# Fitting a minibinder to a MoaD/ThiS family protein

An isoleucine on a target loop sits amid a cluster of binder side chains, beside a patch of aromatic and charged residues. The target is a MoaD/ThiS family protein from a Candidatus Bathyarchaeota archaeon, and its partner is a 93-residue minibinder. All structures and binding outcomes here are computed, not measured.

Target sequence: MEVYVKFFSSLARQAGRQRIMEFKEGITLADAVEDIFRTLKRGKLRLIDERSTLSYVKVFHNGKIADGKSVLRDGDETAFYPPISGG

Starting binder: DEKLRALKRLYDAAKTIADGNDTPESRERLIRAVFYVGRVVQGQPLEAVTFEGDAIVIRVPGHPPLVFSAEQLVEFAAYLIERRQRALARAAQ

This is the structural model for those sequences.
Amino acid sequence: MEVYVKFFSSLARQAGRQRIMEFKEGITLADAVEDIFRTLKRGKLRLIDERSTLSYVKVFHNGKIADGKSVLRDGDETAFYPPISGG
Amino acid sequence: DEKLRALKRLYDAAKTIADGNDTPESRERLIRAVFYVGRVVQGQPLEAVTFEGDAIVIRVPGHPPLVFSAEQLVEFAAYLIERRQRALARAAQ
């Protein structure tokens, strides 16, 4: 199934504004987020060193606050915002 | 459409601050706009909306705080407006 993956702020500069990514039917949002950011890390995107990505970046699912246990469906849209850098 | 109106208020309030017009009045307007979106668009009561320095901190029951800059809220509001407009267009077909 295909999911629209959108990145905002500094994430867009590193990963592009949008990708369409394919996932196995029945995948949870939490698992999909891990797969997305594992792919970005192989592209040398600098993110969270050791924390779950879902608990660190702001994640929205179809325009709503994300629930990591939600099952993704074909055509769903996820949106990712980085944390505000404290410096 | 009440959802679209709420989102446009959020956009305008956040844009005001992002453009440099940051006053107690514009901050209060943004706080109220965030609460309105939480109620009408998200269907979720927000626990608190505060400024901590220049950051907007949104506290949601059972969720880690959402921390935005004004610029990020402009981006977020614009994204949600676009989503809502697509949904309304599909409903009209």

That isoleucine is the target's Ile65. The binder's third strand runs past it and target Lys58, while helix 3 covers the target's Phe8, Phe60, Tyr81 and Glu77. Each candidate mutates the parent, meaning the best binder so far.

1. Q: Does L46F+D54K improve binding over the starting design? A: Yes, predicted binding improves. In a binder loop, Leu46 makes no lasting contact, whereas Phe46 rests against target Ile65. Position 54 stays clear of the target. Covering the hydrophobic isoleucine plausibly helps, though neither mutation is tested alone. Both carry forward.

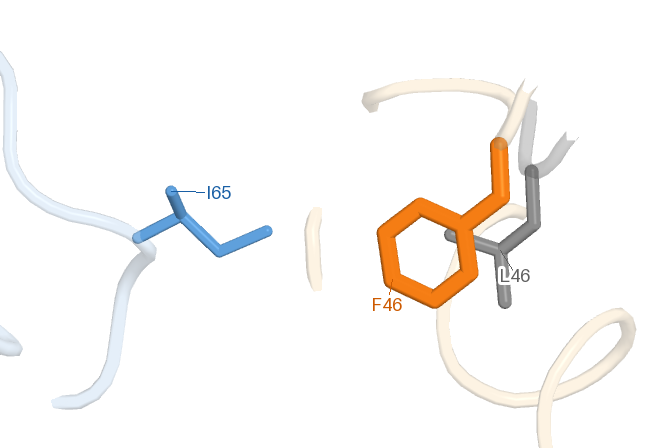
L46F beside target Ile65, with the old side chain gray, the new one orange and the target blue. The close-ups each come from a single predicted structure, whose polar contacts are dashed; the text goes by what most predictions agree on, which may be fewer bonds.

2. Q: Does Y79M compromise binding relative to the parent? A: Yes, severely, in the prediction. On helix 3, Tyr79 lies against the target's Phe8, Glu77 and Ala79 and hydrogen-bonds to Glu77. The methionine version cannot be placed reliably, perhaps because it lacks a strongly polar group for this partly charged patch.

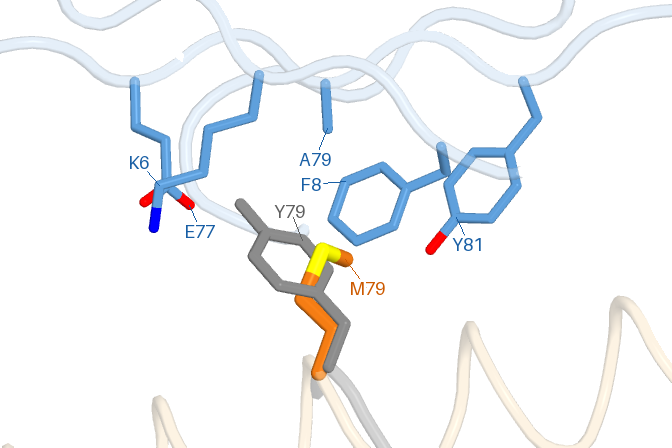
Y79M with target Lys6, Phe8, Glu77, Ala79 and Tyr81.

3. Q: Does F46Y+V60A+R86D bind more tightly than the parent? A: No, modelled binding is weaker. The parent's loop residues Phe46 and Val60 touch target Ile65, and its Arg86 on helix 3 forms a salt bridge with target Glu77. The candidate's placement is uncertain. Thinner hydrophobic cover and the reversed charge could each contribute.

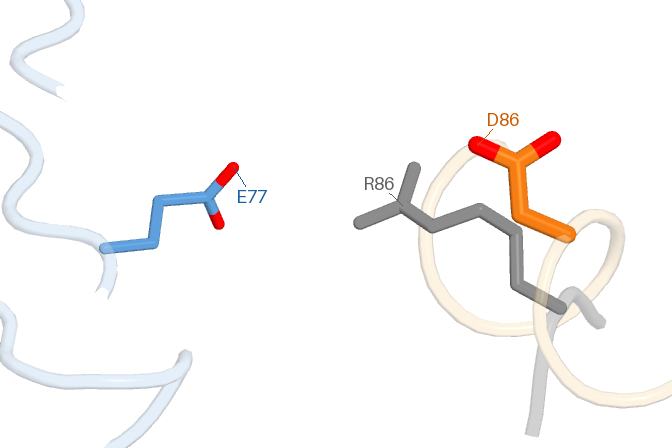
R86D with target Glu77.

4. Q: Is binding preserved, improved or reduced following L66E? A: Reduced, by prediction. Leu66 on strand 3 nestles against target Lys58 and Ile65, and with glutamate no dependable complex emerges. Despite the nearby lysine, this spot seems to suit a hydrophobic side chain better than an acid.

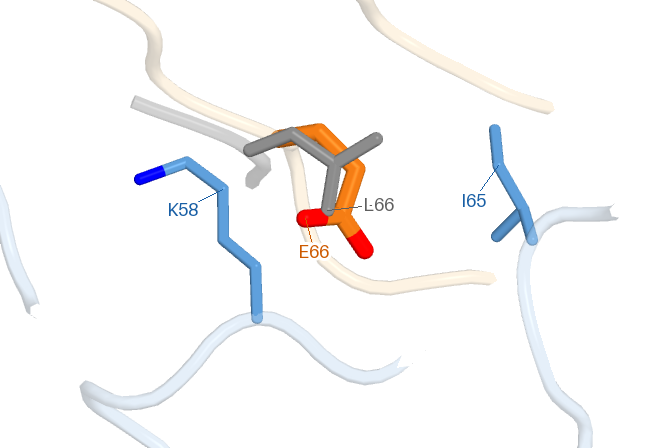
L66E with target Lys58 and Ile65.

5. Q: True or false: L80N boosts affinity. A: True, predicted affinity rises sharply. Leu80 on helix 3 presses on target Gly63, which Asn80 only grazes. Binder Arg86 also no longer sits near the like-charged target Lys6. A smaller, polar residue may let the helix settle more comfortably. This becomes the parent.

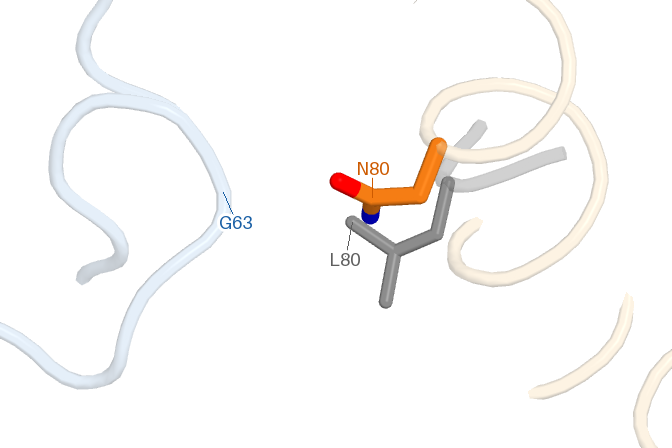
L80N with target Gly63.

6. Q: Does L66Q+Y79L+R83K improve on the parent? A: No, computed binding declines steeply, and no trustworthy placement is found. The candidate replaces Leu66, which touches target Lys58 and Ile65, and Tyr79, which hydrogen-bonds to target Glu77. It also replaces Arg83 on helix 3, which links the target's Asn62 backbone and Glu77. Any of these losses could matter.

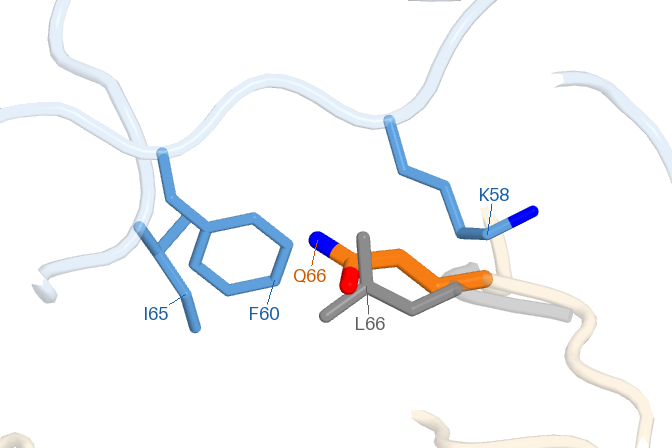
L66Q laid onto the parent's pose, with target Lys58, Phe60 and Ile65.

7. Q: Does Q44M+R83T compromise binding? A: Yes, it is predicted to. Binder loop position 44 just brushes target Ile65 either way. Thr83, however, loses the arginine's hold on target Asn62, Gly63 and Glu77. That is the likelier cause, since threonine is short and uncharged.

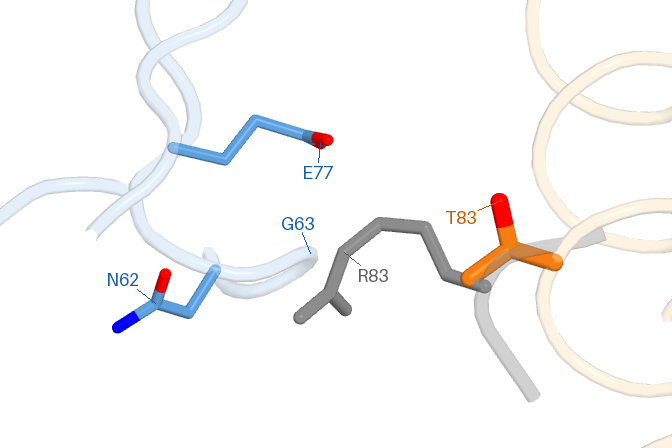
R83T with target Asn62, Gly63 and Glu77.

8. Q: Does D1S+A6V+R84E bind more tightly than the parent? A: Yes, modelled binding is tighter. These positions, at the binder's N-terminus and in helices 1 and 3, have no persistent target contact before or after, so contacts do not explain the gain. All three mutations carry forward.

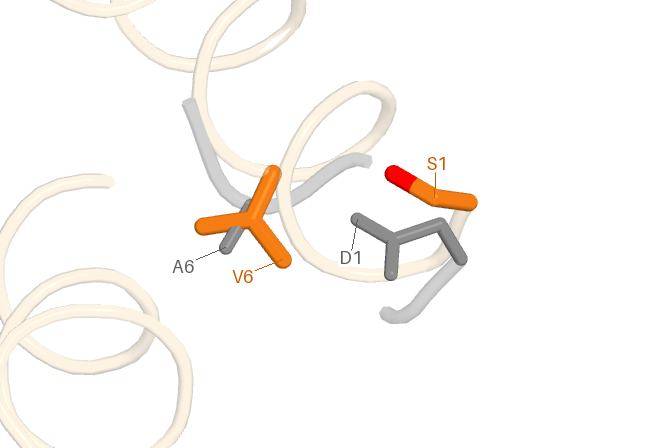
D1S and A6V, with no target residue near enough to draw.

9. Q: Is binding preserved, improved or reduced following Q42M+R86E? A: Reduced, as computed. Gln42 on helix 2 hydrogen-bonds to the target backbone at Gly63 and Ile65. Met42 instead leans on target Phe60 and Ile65, with a backbone hydrogen bond to Lys64. Glu86 gives up the salt bridge to target Glu77. The new contacts apparently cannot offset these polar losses.

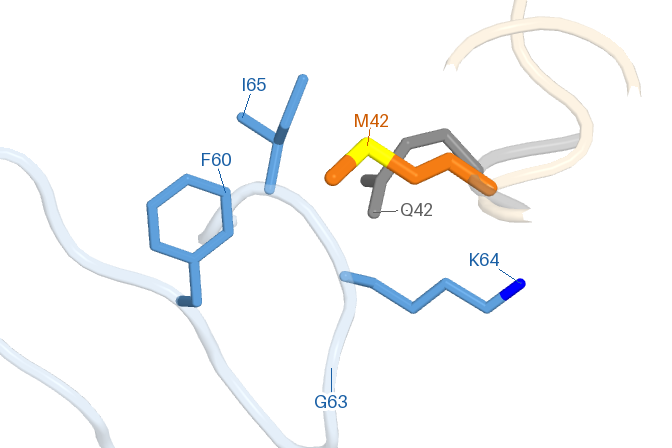
Q42M with target Phe60, Gly63, Lys64 and Ile65.

10. Q: True or false: Q42S boosts affinity. A: False, expected affinity goes down. Ser42 merely skims target Gly63 and Lys64, and the glutamine's hydrogen bonds to that loop vanish. Serine is polar too, but probably too short to reach.

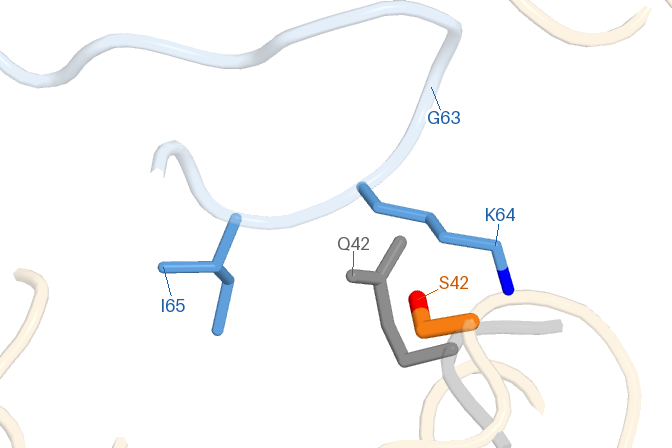
Q42S with target Gly63, Lys64 and Ile65.

11. Q: Does Y79D+Q85A improve binding? A: No, predicted binding is on a par. Asp79 still touches target Phe8 and trades the hydrogen bond to Glu77 for a salt bridge with target Lys6. Repulsion may offset that bridge, as Asp79 lies near target Glu77 and binder Arg83 near Lys6. Position 85 on helix 3 stays out of contact. The parent stands.

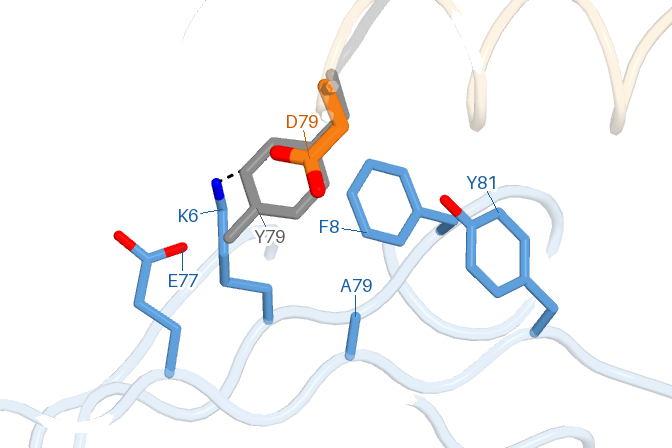
Y79D with target Lys6, Phe8, Glu77, Ala79 and Tyr81.

12. Q: Does Y79D alone compromise binding? A: No, it roughly matches the parent in the prediction, and is not kept. The bridge to target Lys6 and both like-charge pairings recur. Set beside Y79M, this suggests that position 79 can do without a ring if it has a polar partner.

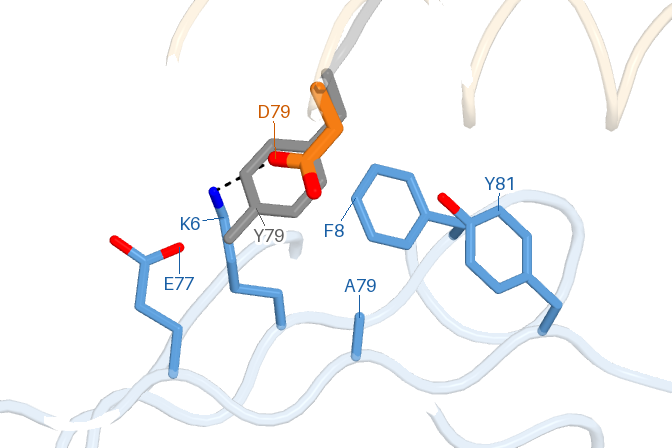
Y79D alone, among target residues including Lys6, Phe8 and Glu77.

13. Q: Does R9E+E71D+Y79D bind more tightly than the parent? A: No, modelled binding is essentially unchanged. Asp79 makes the same trade, while binder positions 9 (helix 1) and 71 (helix 3) remain off the interface and appear to add little. The parent keeps its tyrosine.

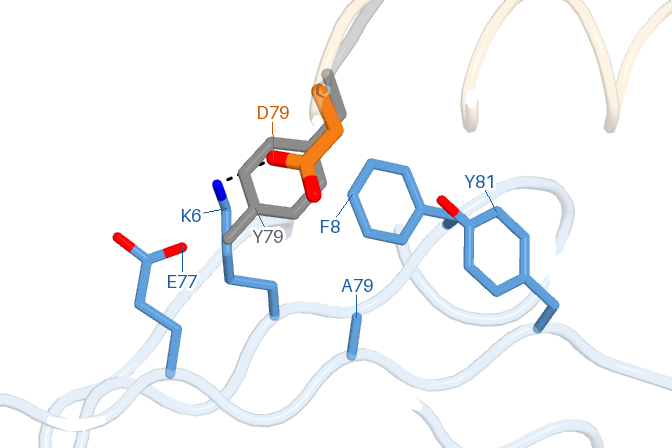
Y79D in this combination, near target Lys6, Phe8 and Glu77.

14. Q: Is binding preserved, improved or reduced following Q42M+Q72Y+F76L? A: Greatly reduced, by prediction. On the parent's helix 3, Gln72 hydrogen-bonds to target Lys58 and the Pe82 backbone, and Phe76 meets the rings of target Phe60 and Tyr81. Both are replaced along with Gln42, and without a reliable bound structure the damage cannot be apportioned.

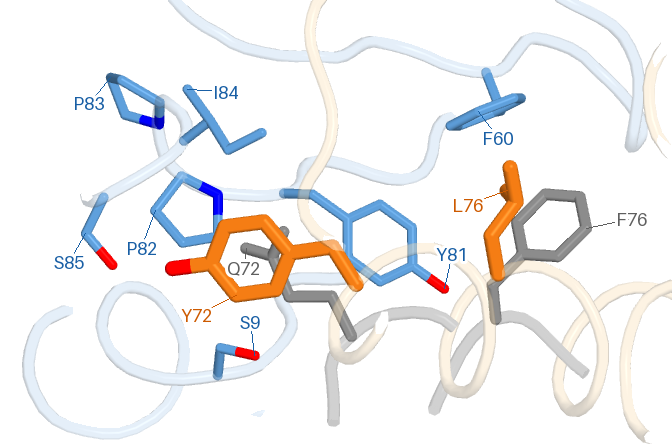
Q72Y and F76L with target residues including Phe60, Tyr81 and Pro82.

15. Q: True or false: V41I+N80S+R83E boosts affinity. A: False, computed affinity falls a long way. Position 41 on helix 2 remains marginal, and Ser80 loses a faint touch on target Gly63. Glu83 pairs with target Lys6 but sits near the like-charged Glu77, whose salt bridges to binder positions 83 and 86 both disappear. That disruption is the likeliest explanation.

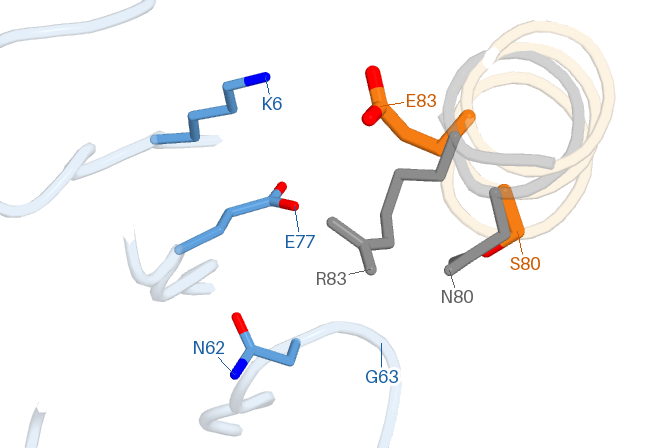
R83E and N80S with target Lys6, Asn62, Gly63 and Glu77.

16. Q: Does Q42E+F68M+Y79I improve binding? A: No, predicted binding declines dramatically. Glu42 keeps the hydrogen bond to the target's Ile65 backbone but loses Gly63. On strand 3, Met68 retains target Lys58 and Phe60 but loses Tyr81. Ile79 holds only target Phe8. These losses probably add up, despite new helix 3 contacts with target Tyr81.

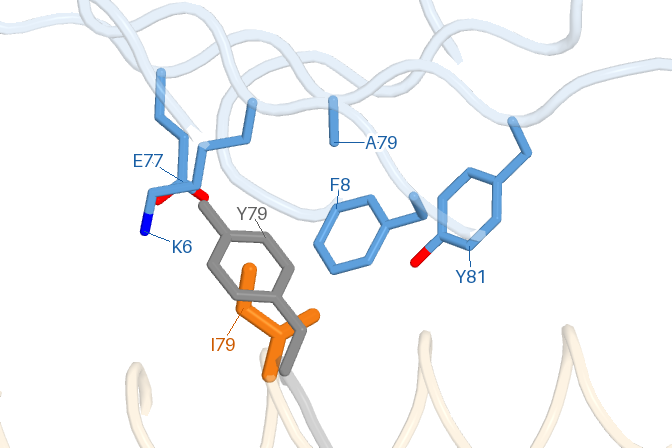
Y79I with target Lys6, Phe8, Glu77, Ala79 and Tyr81.

17. Q: Does Q42S+V67S compromise binding? A: Yes, heavily, as modelled. Ser42 again loses the hydrogen bonds to the target loop. On strand 3, Ser67 keeps valine's backbone hydrogen bond to target Lys58 and its contact with Ile84. The drop exceeds that of Q42S alone, which the contacts hardly explain, though serine may be a poorer neighbor for isoleucine.

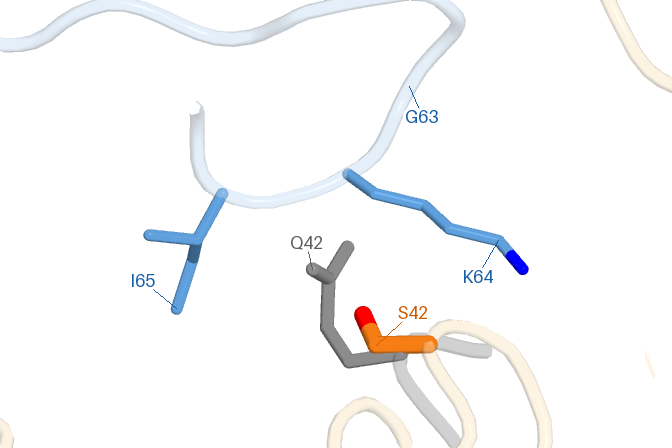
Q42S in this combination, with target Gly63, Lys64 and Ile65.

The best design is candidate 8, carrying D1S+A6V+L46F+D54K+L80N+R84E. It is predicted to bind far better than the starting design, with a confidently modelled interface.

Final binder: SEKLRVLKRLYDAAKTIADGNDTPESRERLIRAVFYVGRVVQGQPFEAVTFEGKAIVIRVPGHPPLVFSAEQLVEFAAYNIEREQRALARAAQ

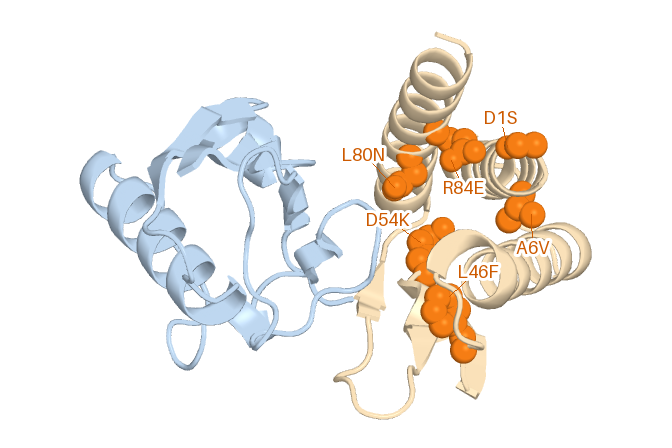
The final complex, with the target pale blue, the binder pale orange and side chains that differ from the start as orange spheres.

So what does this target want? Around its Ile65, the predictions favor hydrophobic cover from binder Phe46, Val60 and Leu66, with Gln42 long and polar enough to hydrogen-bond to the loop's backbone. The best design also sets Val67 against target Ile84, lays Phe68 and Phe76 on target Phe60 and Tyr81, and adds hydrogen bonds from Gln72 and Glu75.

Near the target's Glu77 and Lys6, the predictions favor binder arginines at 83 and 86, tyrosine or aspartate at 79, and asparagine over leucine at 80. They disfavor shortening Gln42, putting an acid at 66 and making 79 purely hydrophobic. Every combination that removes either of those arginines, or the ring at 68 or 76, is also predicted to bind more weakly.